# Recognizing the strands and loops of Amphinase-2

Amphinase-2, a ribonuclease from the frog Lithobates pipiens, offers a binder a chemically mixed site. Positively charged side chains lie among exposed prolines, isoleucines and backbone groups, so a partner has to cover nonpolar surface while satisfying the polar atoms beside it. Here that partner is a helical minibinder of 81 residues. Nothing is assayed: all structures and effects on binding are a model's predictions.

Target sequence: KPKEDREWEKFKTKHITSQSVADFNCNRTMNDPAYTPDGQCKPINTFIHSTTGPVKEICRRATGRVNKSSTQQFTLTTCKNPIRCKYSQSNTTNFICITCRDNYPVHFVKTGKC

Starting binder: DDDEDDDAGVSEDEYFLRHAIYQAALAVLRRDPNALPAAAREFVRLFRRAFPRSNQRRQRRLQRRLLRYLREEARRLRRQQ

Predicted structure:
């Protein structure tokens, strides 16, 4: 059973959540070893409240490494830590800009279109 | 709030860079907590090199915010001397 795509698996872990917006907590999530296994505080991370299919669809016809904008909006939580390991939380509904490597999302660029 | 608006449309990689620049300036304060003017100059120098004139209004507000945080940290470090 070959590993699917290493970068896509990392993208899913970092950026796609099955948690509801109402139950999402930035400080709990960002301090979980699954997201920060080395214990260092990440300055920012955006979580997409979705199943994986609609996110992967953004890259369906991509070739090579290219940034693509979603055509649909997603419910998003952005956790930001401006200077200390204490996160602010912002919940939005917006398009996303991601980097595709061929048909796989591999990097979250920003909230909003590219 | 206004600080959150300054981050609208910013890539996460750019946000990481802003934090790295802040940490470089903070290192000046950690060496000498009384060197706030030098730390602030280092911050502005690095920030301007990394983010030239694009999005200048947002960049200036972000600069003010991070300089405020740097001043707060200088006061904290001086109390710990």
């Amino acid at each position: 059973k070959p590993k699917e795509d290493r970068e896509w698996e990392k993208f899913k872990t970092k950026h796609i959540t099955s948690q509801s917006v109402a139950d999402f907590n930035c400080n709990r999530t960002m301090n979980d070893p699954a997201y920060t296994p080395d214990g260092q505080c990440k300055p920012i991370n955006t979580f997409i409240h979705s199943t994986t299919g609609p996110v992967k669809e953004i890259c369906r016809r991509a070739t090579g490494r290219v940034n693509k904008s979603s055509t649909q909006q997603f419910t998003l939580t952005t956790c930001k830590n401006p200077i200390r390991c204490k996160y602010s939380q912002s919940n939005t509904t917006n398009f996303i800009c991601i980097t595709c490597r061929d048909n796989y999302p591999v990097h979250f660029v920003k909230t909003g279109k590219c | 709030d206004d600080d959150e608006d300054d981050d609208a449309g910013v890539s996460e990689d750019e946000y990481f860079l802003r934090h790295a620049i802040y940490q470089a300036a903070l290192a000046v304060l950690r060496r000498d907590p009384n060197a706030l003017p030098a730390a602030a100059r280092e911050f502005v120098r690095l920030f301007r090199r990394a983010f030239p004139r694009s999005n200048q209004r947002r960049q200036r507000r972000l600069q003010r915010r991070l300089l405020r945080y740097l001043r707060e940290e200088a006061r904290r470090l001086r109390r710990q001397q």

At the start, the binder's first helix lies against the site. Its Glu12 and Asp13 form hydrogen bonds to the target's strands, while Tyr15, Phe16 and His19 gather around target Pro43. Binder Tyr22 and Tyr69 touch target Ile83, and Asp7, in the binder's acidic N-terminal tail, forms a salt bridge with target Lys80.

## Round 1: E4I

The predicted affinity of the E4I variant comes out about even with that of the starting design, which is retained. Neither side chain at this tail position holds the target steadily. Target Lys80 trades its salt bridge with binder Asp7 for one with Asp2, suggesting that the tail's acids can substitute for one another.

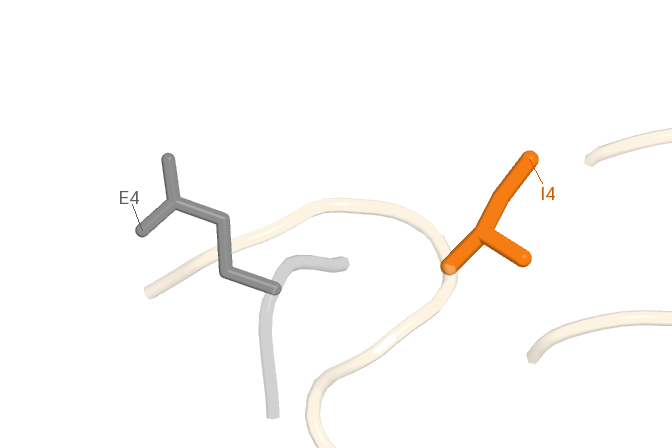
E4I, with the old binder laid onto the new pose and no target residue in range; close-ups show old side chains gray, new ones orange and target residues blue. Dashes in these pictures mark polar contacts in a single prediction; the text counts only contacts that most of the models share.

## Round 2: D13E, Y69R, Q81R

With D13E, Y69R and Q81R, the modelled hold on the target is looser, and the mutations are dropped. Binder Asp13 had hydrogen-bonded to target His107 and Tyr69 had rested on target Ile83, while Gln81 had no steady partner. The variant cannot be placed reliably. A longer acid or a charge beside isoleucine could be responsible, but neither is tested alone.

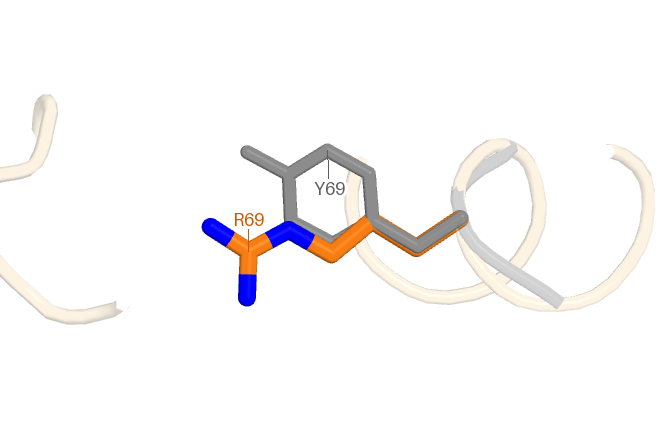
Y69R, with the old binder laid onto the new pose and no target residue near enough to draw.

## Round 3: D2E

The binder with D2E should bind about as avidly as the starting design, which stays. Neither acid makes a lasting contact. Binder Glu4 now pairs with target Lys80 and hydrogen-bonds to Ser88, while binder Tyr22 leaves target Ile83.

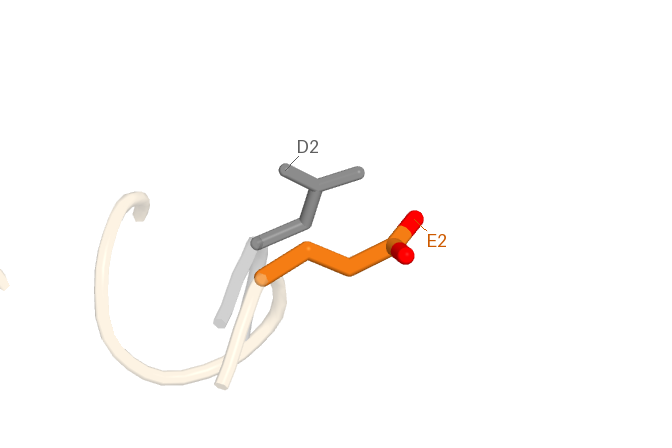
D2E, with no target residue in range.

## Round 4: E4D, D7Q, Q23I

In computed affinity, the E4D, D7Q and Q23I variant comes out roughly level and is not kept. Binder Gln7 lies against target Lys80 without the former salt bridge, and the previously unengaged position 4 gains hydrogen bonds to target Lys80 and Ser88. In the first helix, Ile23 loses glutamine's glancing touch on target Ile83. Gains may offset losses here.

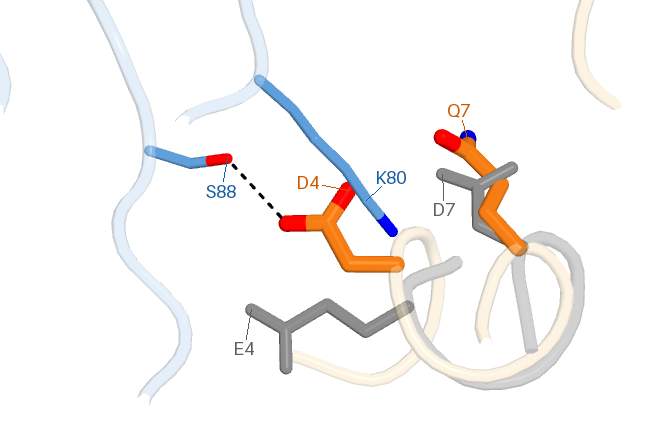
E4D and D7Q beside target Lys80 and Ser88.

## Round 5: G9E

G9E loosens the predicted hold and is discarded. Binder Gly9, in the loop before the first helix, only grazes target Lys110 and Thr111. An acid might seem suited to that lysine, yet the variant has no dependable pose. The loop may need glycine's small size or backbone freedom.

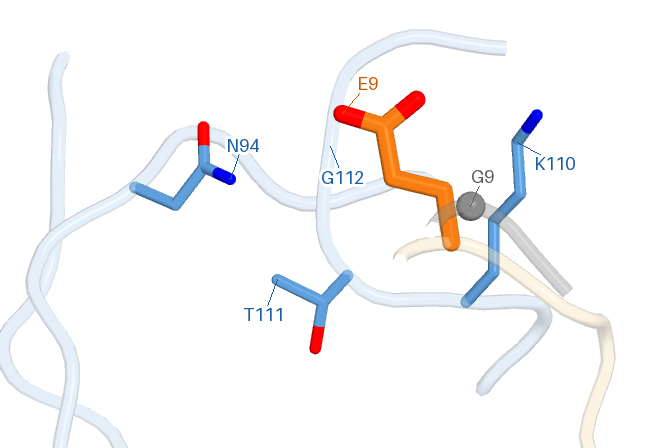
G9E with target Asn94, Lys110, Thr111 and Gly112.

## Round 6: E4D, S11L, Y15H, F16W

The binder with E4D, S11L, Y15H and F16W is expected to bind less avidly and is set aside. Beyond the tail, these mutations alter binder Ser11, which had touched target Val109, and the rings covering target Pro43 and Ile44. The new placement is uncertain. Disturbed packing is plausible, but no single mutation can be blamed.

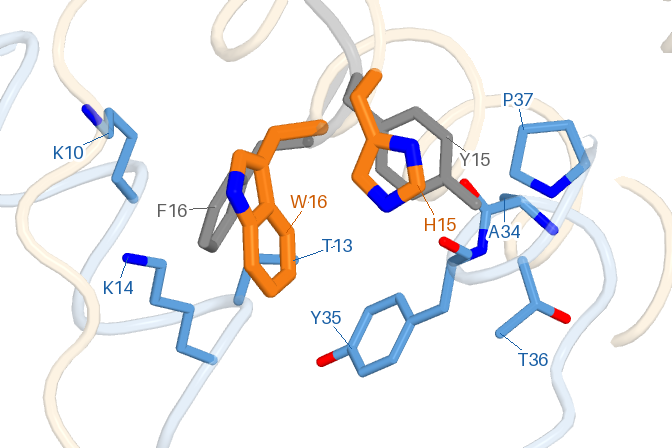
Y15H and F16W, with the old binder laid onto the new pose, near target residues including Lys10, Lys14 and Tyr35.

## Round 7: H19I

The predicted affinity of the H19I variant comes out behind, so histidine stays. Its ring had rested on target Pro43, whereas isoleucine yields no trustworthy pose. Proline often packs well against flat rings, which suggests that a branched aliphatic group has the wrong shape despite being more hydrophobic.

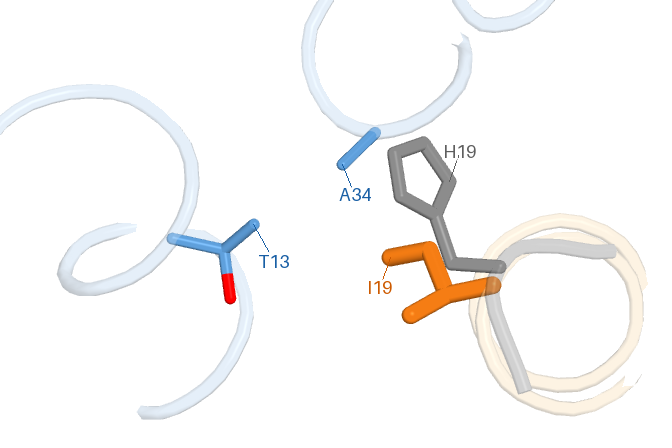
H19I, with the old binder laid onto the new pose, near target Thr13 and Ala34.

## Round 8: E12K

With E12K, the modelled grip is looser, and the mutation is rejected. Binder Glu12 fits against target Ile44, Asn45 and Phe108, hydrogen-bonds to the side chain and backbone of Thr46, and pairs backbone to backbone with Val109. Lysine cannot accept hydrogen bonds as a carboxylate does, which probably explains why the variant finds no convincing position.

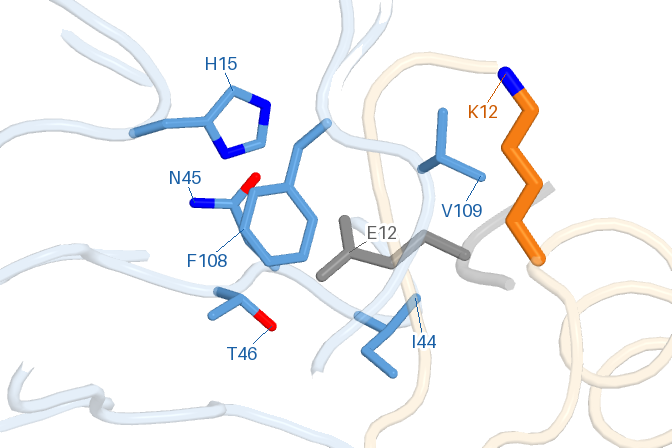
E12K among target His15, Ile44, Asn45, Thr46, Phe108 and Val109.

## Round 9: P37A

The binder with P37A is predicted to bind more avidly and becomes the best design so far. Neither residue at this second-helix position steadily touches the target, so contacts do not explain the gain. Alanine restores a backbone NH and may favor the helix.

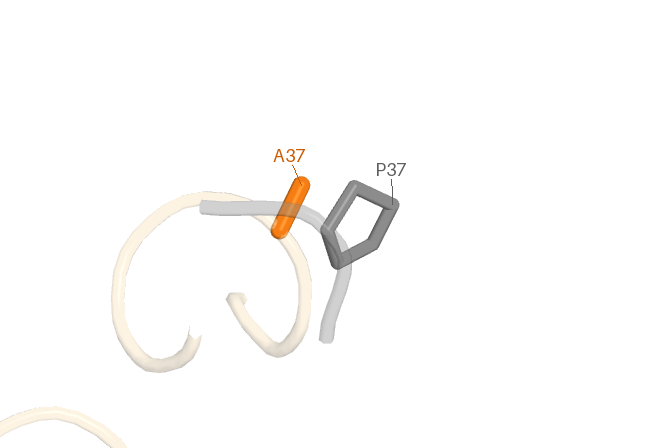
P37A, with no target residue close enough to draw.

## Round 10: F16M, H19W, Q23R, P52G

The computed affinity of the F16M, H19W, Q23R and P52G variant comes out slightly ahead, and all are carried forward. In a shifted pose, binder Met16 meets target Lys42 and Pro43, where phenylalanine had met Pro43 and Ile44. Binder Trp19 keeps histidine's contact with target Pro43 and extends to Asn81 and Pro82. Positions 23 and 52 remain unengaged.

Binder Tyr15 also gains a hydrogen bond to target Asn81, and binder Arg53 reaches target His107. A broad indole plausibly suits the prolines, though its contribution is not isolated.

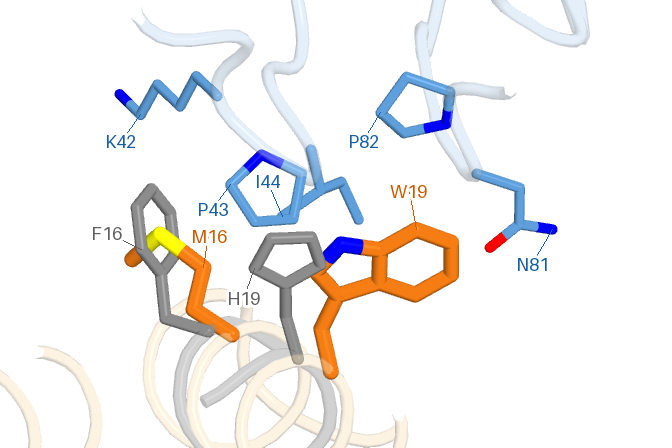
F16M and H19W with target Lys42, Pro43, Ile44, Asn81 and Pro82.

## Round 11: V44S, Q59L, R60A, L67E

Together, V44S, Q59L, R60A and L67E loosen the predicted hold and are dropped. These second- and third-helix positions lack steady target contacts before and after. The tail gains contacts and binder Arg53 leaves target His107, which offers no clear explanation. A charge replacing Leu67 might unsettle the binder's fold.

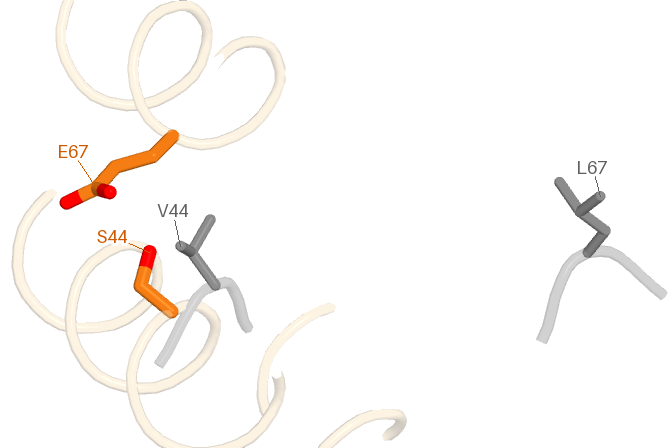
V44S and L67E, with no target residue in range.

## Round 12: Y15T

The binder with Y15T is expected to bind far less avidly than the best design so far, so tyrosine stays. Tyr15 spans target Pro43, Ile44 and Lys80 and hydrogen-bonds to Asn81. Threonine reaches only Ile44, and the pose shifts. New salt bridges from binder Asp6 and Asp7 to target Lys80 apparently cannot replace a long aromatic side chain with a polar tip.

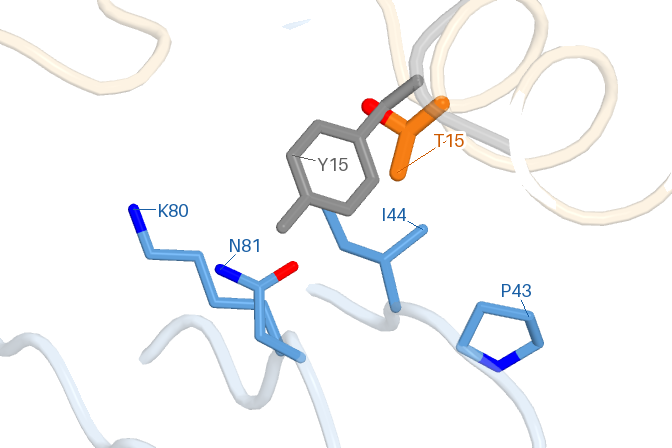
Y15T with target Pro43, Ile44, Lys80 and Asn81.

## Round 13: A37P, F43Y, R49T

In modelled affinity, the A37P, F43Y and R49T variant falls behind and is not kept. These second-helix positions stay off the target, although binder Ala50 gains contacts with target Asn81 and Ile83 and binder Arg53 loses target His107. A cost for restoring proline would agree with round 9, but the other mutations may contribute.

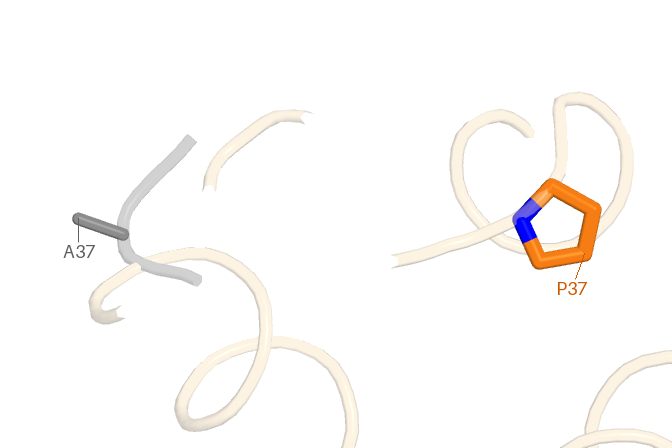
A37P, with the old binder laid onto the new pose and no target residue in range.

## Round 14: V44S, L46R, F47V

With V44S, L46R and F47V, the predicted hold is tighter, making this the best design so far. None of these second-helix positions has a steady target contact in either design. Elsewhere, binder Arg23 hydrogen-bonds to the backbone of target Cys41, Asp7 pairs with target Lys80, and Tyr69 returns to target Ile83, while Arg53 leaves target His107.

Repacking within the binder may present its other helices more favorably. V44S also appears in the unsuccessful round 11, so it does not guarantee a gain.

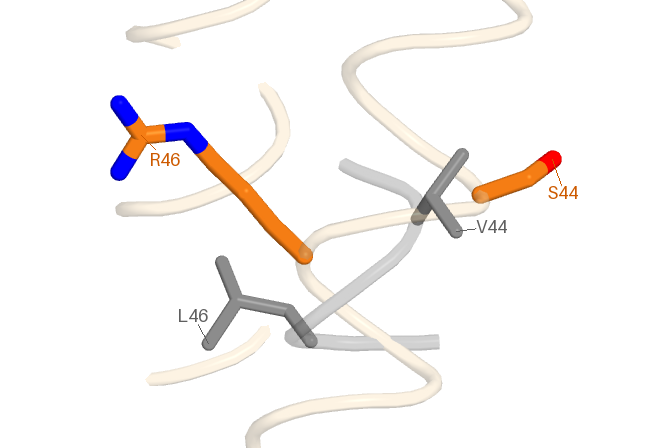
V44S and L46R, with the old binder laid onto the new pose and no target residue near enough to draw.

## Round 15: Y69F

The binder with Y69F should bind about as avidly as the best design so far, and the mutation is not adopted. Either ring at this third-helix position lies against target Asn81 and Ile83, suggesting that the hydroxyl adds little. Binder Arg65 also approaches the like-charged target Lys80.

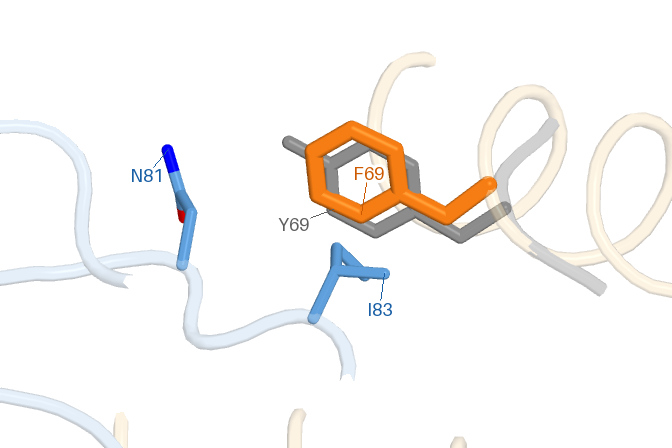
Y69F against target Asn81 and Ile83.

## The final design

The best design overall comes from round 14 and carries F16M, H19W, Q23R, P37A, V44S, L46R, F47V and P52G. It is predicted to be far better than the start, with moderate confidence in its modelled interface.

Final binder: DDDEDDDAGVSEDEYMLRWAIYRAALAVLRRDPNALAAAAREFSRRVRRAFGRSNQRRQRRLQRRLLRYLREEARRLRRQQ

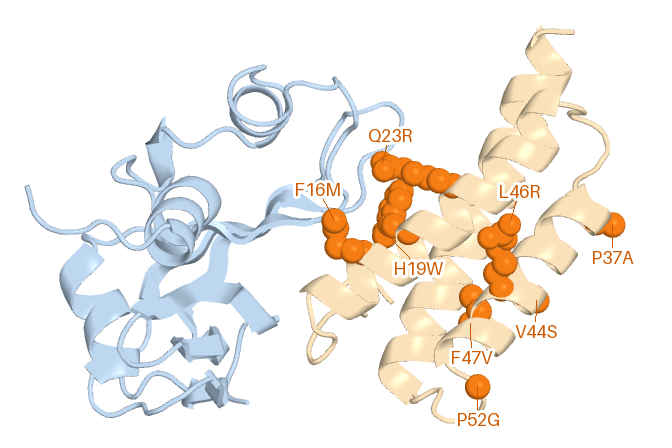
The final complex, with the target pale blue, the binder pale orange and side chains that differ from the start as orange spheres.

## What this target asks of a binder

The predictions favor an interface carried by the first helix. Binder position 12 suits a carboxylate facing target Thr46, and position 15 a tyrosine that covers target Pro43 and Ile44 while reaching Asn81. Position 19 appears to need a flat ring against target Pro43. Trp19, a packing methionine at 16 and an arginine at 23 that reaches the target backbone are supported only as part of a group.

Around this center, the favored design keeps Gly9, sets Asp13 against target His107, lays an aromatic ring at 69 on target Ile83, and pairs Glu73 with target Arg84. The tail's acids tolerate some exchange around target Lys80, and the second helix matters even where it does not touch the target.

The predictions argue against glutamate at binder position 9, charge reversal at 12, a short side chain at 15, isoleucine at 19 and proline at 37.